# Tuning a minibinder against ApaG

The target is the Co2+/Mg2+ efflux protein ApaG from Bacteroidota.

Target sequence: MQALTTHGIRIGVESDFRPGQSFPHRSQYLHVYTIHIKNYNEYPVQLISRHWDITEGDGSKKVVDGPGVVGEQPLIEPEGFHSYSSFCVLAFPLGRMSGYYTMIRLDTGEAFNVDIPAFNLVVPDLLN

Starting minibinder: QSYGDTTPVMVDKKKGPTQKEIEEALIAQFRRRFGREPTDKQLQNIADIAEIVYGILQKEPENAVLAVLVHLDEKGDVFPEIQLRYQ

This is the structural model for those sequences.
Amino acid sequence: MQALTTHGIRIGVESDFRPGQSFPHRSQYLHVYTIHIKNYNEYPVQLISRHWDITEGDGSKKVVDGPGVVGEQPLIEPEGFHSYSSFCVLAFPLGRMSGYYTMIRLDTGEAFNVDIPAFNLVVPDLLN
Amino acid sequence: QSYGDTTPVMVDKKKGPTQKEIEEALIAQFRRRFGREPTDKQLQNIADIAEIVYGILQKEPENAVLAVLVHLDEKGDVFPEIQLRYQ
Repeated sequence: MQALTTHGIRIGVESDFRPGQSFPHRSQYLHVYTIHIKNYNEYPVQLISRHWDITEGDGSKKVVDGPGVVGEQPLIEPEGFHSYSSFCVLAFPLGRMSGYYTMIRLDTGEAFNVDIPAFNLVVPDLLN
Repeated sequence: QSYGDTTPVMVDKKKGPTQKEIEEALIAQFRRRFGREPTDKQLQNIADIAEIVYGILQKEPENAVLAVLVHLDEKGDVFPEIQLRYQ
């Protein structure tokens, strides 16, 4: 699991390839990733938006900007935890994701960005 | 609310949605957001994503998934992000 802590918020990431829901003949490679968020601050925070940079195996890039995660803007209390899973469909058997969440600290209303550790999305080599 | 660039496909039935129902929900999402019909290319992308979503849901435990959210970019193309909301 890759992890980073920014402004007292720890982001952990794990990912896996889903061969049973992939369609390589159509250049569709499905990956699942799970995000783990821990608030080590003394104040509650709220996740407001996500930003993803997605790089395909040919070097092309796509960006996702959207409110919240999984249709929610979770409030995370001091020492609180939040986790969610999502999927990424790539056109190549190798890719990379990175990005950040924008959060607010609820005691002051101040916004800040929390880094998401970059991770590779790799189709395992069955003969390697 | 949390629906700016996505609308959830709700998974609140005992059997879950069929692939066709997922496809129809994504087309309805497109219509609501853009006020027009998808192009033929956009329809094919929606159909391909509906098949992937169906496969994802078939592998999840019964009643584990409340909703599925599929990202549409500003042009109405289905982007690579698919999110599951769990119970």

Nothing here was measured: every structure and outcome is a computed prediction.

## 1. Q83V

Gln83, on the binder's third strand, rests against the target's loop residue Val70 and hydrogen-bonds to its backbone. The Q83V mutant should bind much more avidly than the starting design.

Val83 keeps the packing without the hydrogen bond, and the binder shifts. Its Glu60 pairs with target Arg18 and its Ile82 gains contacts with Ser86 and Phe87, while its second helix loses contact with Phe23 and a hydrogen bond to Gln28. Valine favors strands and offers a nonpolar partner to Val70, which may help this edge settle. This variant becomes the current lead.

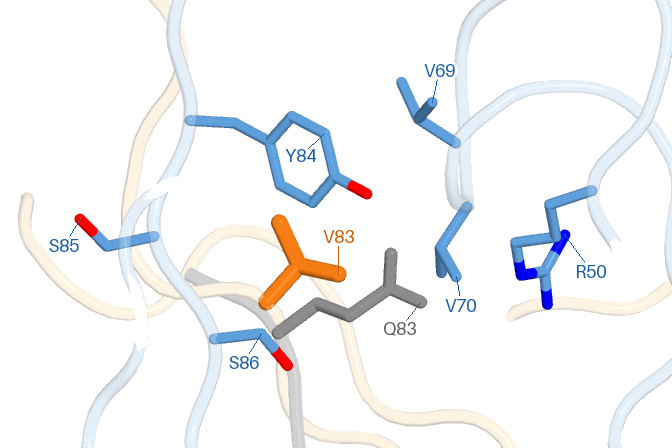
Q83V near target Arg50, Val69, Val70 and Tyr84 to Ser86, with the old side chain gray, the new one orange and target residues blue. Here and below, any dashes link polar atoms that lie close in one sampled model; only those that persist from model to model count as bonds in the text.

## 2. F79Q

Binder Phe79, also on the third strand, lies against the target's Lys62 and Val64. The predicted verdict on F79Q is a badly impaired binder.

The model cannot place this variant reliably. A flexible, polar glutamine probably makes a poor substitute for a ring covering valine and the hydrocarbon stem of lysine.

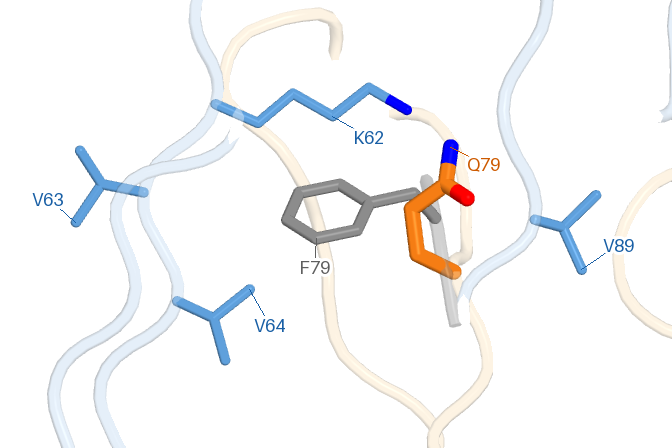
F79Q beside target Lys62, Val63, Val64 and Val89.

## 3. Y86A

Tyr86, further along the same binder strand, has no consistent contact with the target. With Y86A, predicted binding weakens sharply.

No dependable complex emerges, and the contacts do not explain why. The ring may support the binder's own fold.

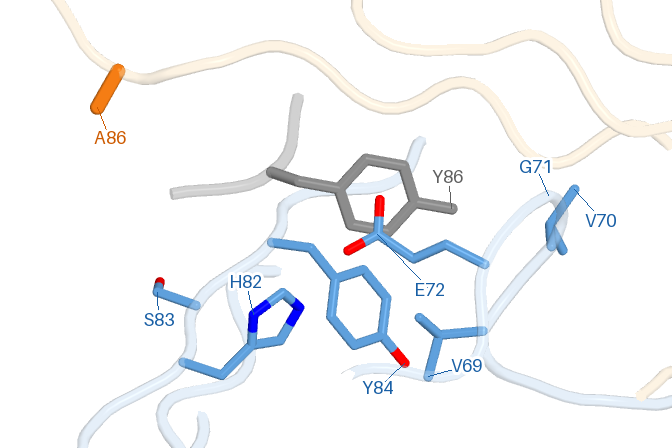
Y86A, overlaid on the earlier design's pose, near target Val69 to Glu72 and His82 to Tyr84.

## 4. L69V

Leu69, on the binder's second strand, only grazes the target's Arg50 and Val70. The L69V mutation is predicted to compromise affinity severely.

The binder's placement becomes uncertain. Valine is shorter and may fall out of reach of both residues, though such faint contacts hardly account for so large a loss.

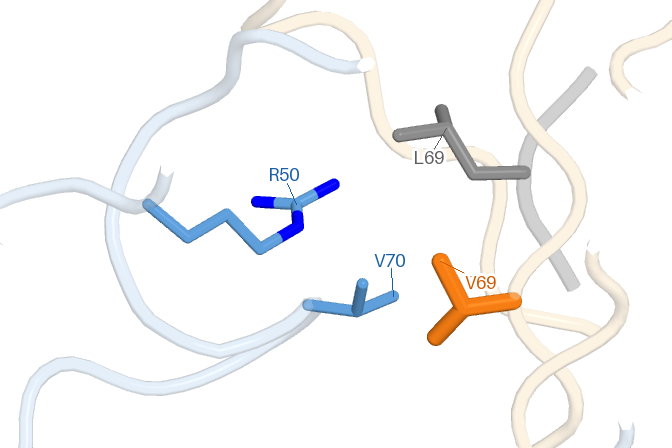
L69V, overlaid on the earlier design's pose, with target Arg50 and Val70.

## 5. H71F

Binder His71, also on the second strand, sits against the target's Val64. The H71F mutant should bind far less avidly than the current lead.

The prediction settles on no clear arrangement. Phenylalanine looks like a natural partner for valine, but the site may need histidine's smaller size or polar ring.

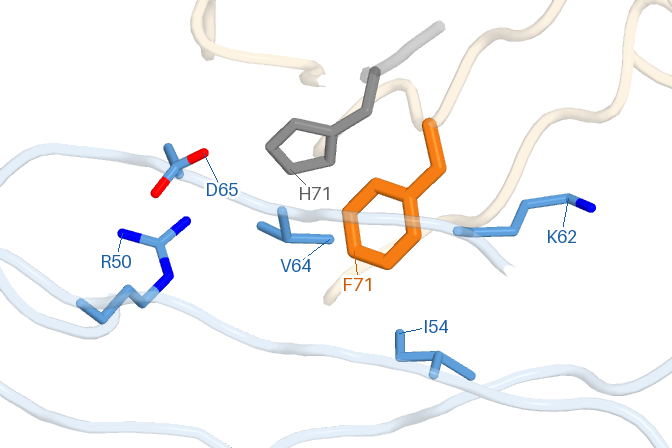
H71F among target Arg50, Ile54, Lys62, Val64 and Asp65.

## 6. E81M

Glu81, on the binder's third strand, forms a salt bridge with the target's Arg50 and leans on Val70. E81M comes out as a much poorer binder in the prediction.

Its position on the target is unresolved. Methionine has the length to pack here but no charge, so losing the arginine pairing is the likely cost.

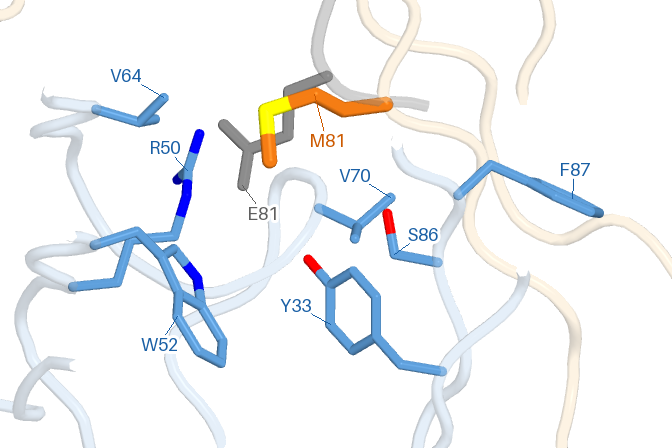
E81M with target residues including Arg50, Trp52, Val64, Val70 and Phe87.

## 7. I82W

Binder Ile82 makes backbone hydrogen bonds to the target's Ser86 and Phe87, and its side chain nestles against Phe87. With I82W, modelled binding falls steeply.

No trustworthy docking is found. Tryptophan's shape may be incompatible with the close approach that pairing the strands requires.

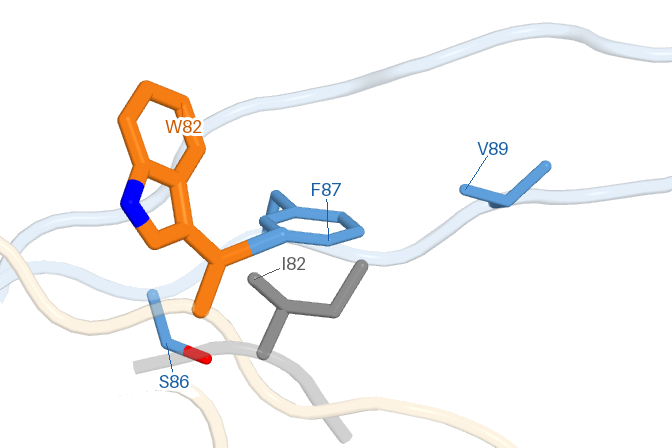
I82W next to target Ser86, Phe87 and Val89.

## 8. F79Y

This mutation adds a hydroxyl to binder Phe79, the ring lying on target Lys62 and Val64. F79Y is expected to cut affinity substantially.

Tyr79 still touches Lys62 and gains a hydrogen bond to the target's Val63 backbone, but loses Val64. The new bond apparently cannot make up for that nonpolar packing.

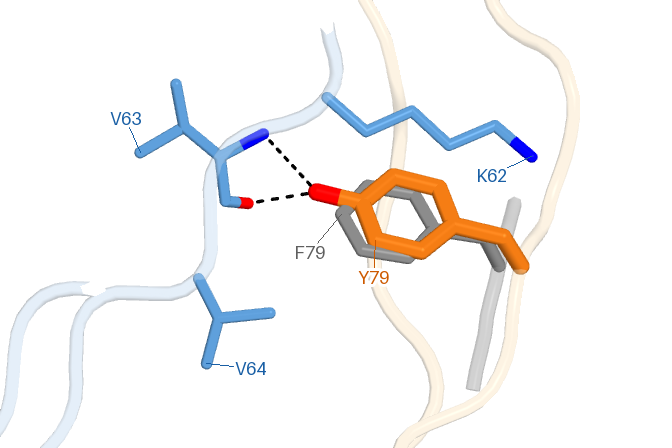
F79Y with target Lys62, Val63 and Val64.

## 9. I82L

Leucine replaces binder Ile82, which bonds through its backbone to target Ser86 and Phe87 and packs against the latter's ring. The I82L mutant should bind much more weakly than the current lead.

The model offers no firm placement, although the side chain's size is unchanged. Leucine and tryptophan both lack isoleucine's branch next to the backbone, so that strand-favoring shape may be what matters.

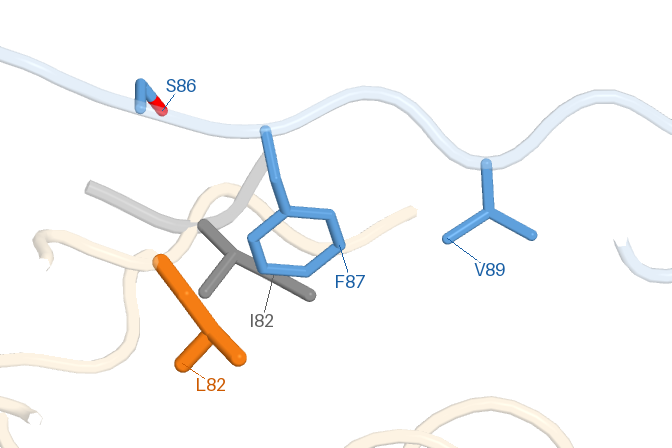
I82L beside target Ser86, Phe87 and Val89.

## 10. K59S

Lys59, on the binder's second helix, hydrogen-bonds to the backbone of target Gly20 and lies along Gln21. For K59S, the computed verdict is a greatly weakened binder.

The complex is no longer well defined. Serine is probably too short to reach this target loop, and it is also less comfortable in a helix.

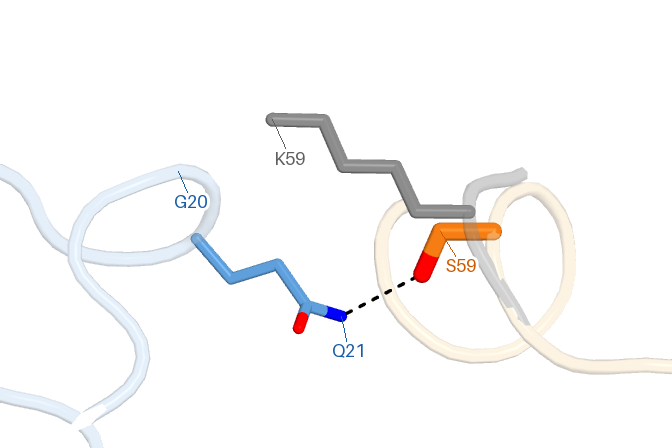
K59S with target Gly20 and Gln21.

## 11. Q87N

Gln87, the binder's final residue, rests on the target's Ser83. With Q87N, predicted binding weakens.

Asn87 only brushes Ser83, and binder Ile52 loses its contact with target Gln28. Shortening the side chain by one carbon plausibly loosens this end of the interface.

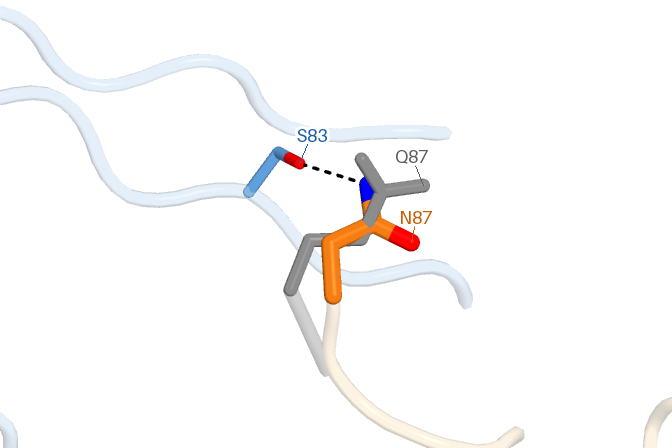
Q87N next to target Ser83.

## 12. F79E

Here an acid replaces binder Phe79, which covers target Lys62 and Val64. The F79E mutation is predicted to reduce affinity drastically.

Glutamate could in principle pair with the lysine, yet no convincing complex forms. Together with the glutamine and tyrosine results, this suggests the patch prefers a fully nonpolar ring.

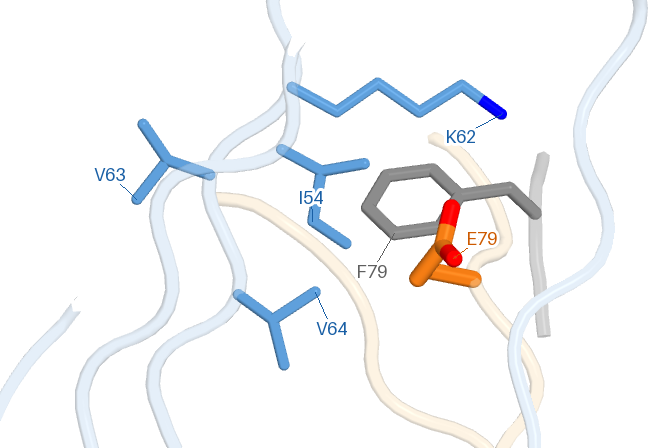
F79E near target Ile54, Lys62, Val63 and Val64.

## 13. E51Q

Glu51, on the binder's second helix, makes a salt bridge with the target's loop residue Arg26. The E51Q mutant should bind far less tightly than the current lead.

Where it would sit is unclear. Glutamine preserves the shape and removes the charge, which points to the attraction to Arg26 as the important feature.

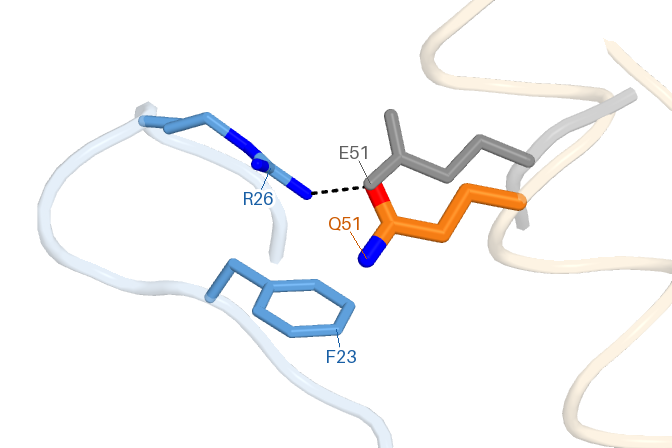
E51Q with target Phe23 and Arg26.

## 14. L69E

Binder Leu69, in marginal contact with target Arg50 and Val70, becomes glutamate. The prediction rates L69E a greatly improved binder.

Glu69 forms a salt bridge with Arg50 and packs against Val70. The binder shifts, bringing its Pro8 onto target Val70 and Gly71 and its Glu81 onto Val64. Glutamate seems to supply both the reach that valine lacks and the charge that leucine lacks. This variant, Q83V + L69E, is now the current lead.

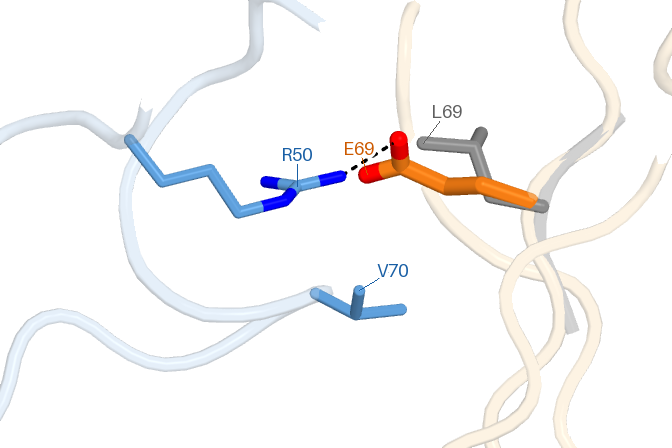
L69E beside target Arg50 and Val70.

## 15. L84V

Leu84, on the binder's third strand, pairs backbone to backbone with target Ser85 and touches Phe87. With L84V, predicted binding holds about steady.

Val84 keeps both interactions and also packs on Ser85, while binder Val83 picks up target Tyr84. Either aliphatic side chain appears adequate, and the current lead keeps its leucine.

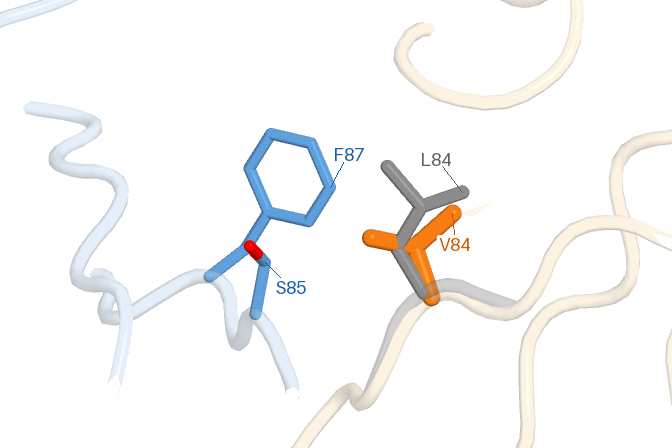
L84V with target Ser85 and Phe87.

## 16. E69A

Binder Glu69 pairs with the target's Arg50 and lies against Val70. The E69A mutation is expected to cost a great deal of affinity.

The model loses any definite placement. Alanine has neither charge nor reach, supporting the idea that this position benefits from a long, acidic side chain.

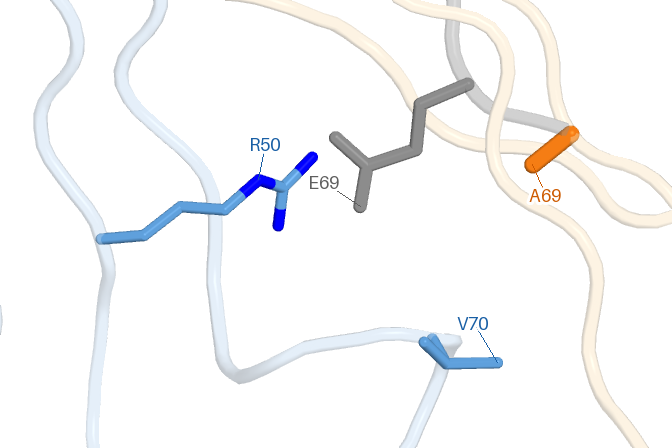
E69A near target Arg50 and Val70.

## What ApaG wants from a binder

The best design is Q83V + L69E. It has a confidently modelled interface and is predicted to bind far better than the starting design.

Final sequence: QSYGDTTPVMVDKKKGPTQKEIEEALIAQFRRRFGREPTDKQLQNIADIAEIVYGILQKEPENAVLAVEVHLDEKGDVFPEIVLRYQ

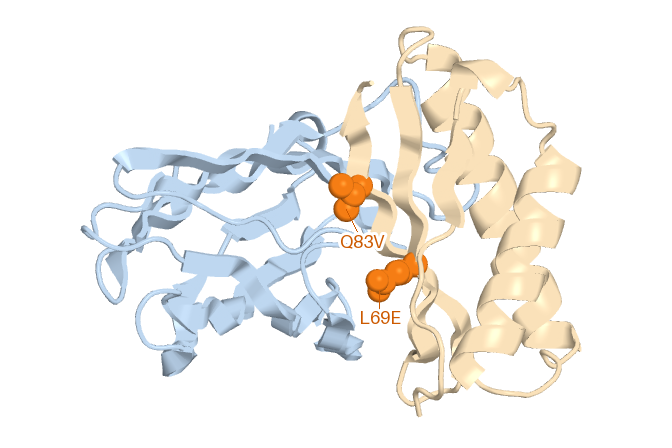
The final complex, with the target pale blue, the binder pale orange and the side chains that differ from the start as orange spheres.

The predictions favor a binder strand paired with the target's Ser85 to Phe87. On that strand, isoleucine is preferred at binder position 82, leucine or valine serves at 84, and valine beats glutamine at 83, against target Val70. Binder Arg85 also bonds to the Val69 and Val70 backbone and pairs with target Glu72, though it was never varied.

The target's arginines favor acidic partners: binder Glu69 and Glu81 for Arg50, and Glu51 for Arg26. Target Val64 is best served by the binder's Phe79 and His71, while long side chains at binder positions 59 and 87 reach target Gln21 and Ser83.

The predictions argue against neutralizing those acids, adding polarity at binder position 79, reshaping Ile82, replacing His71 with phenylalanine or shortening Lys59 or Gln87. Binder Tyr86 is also worth keeping, even without a steady contact of its own.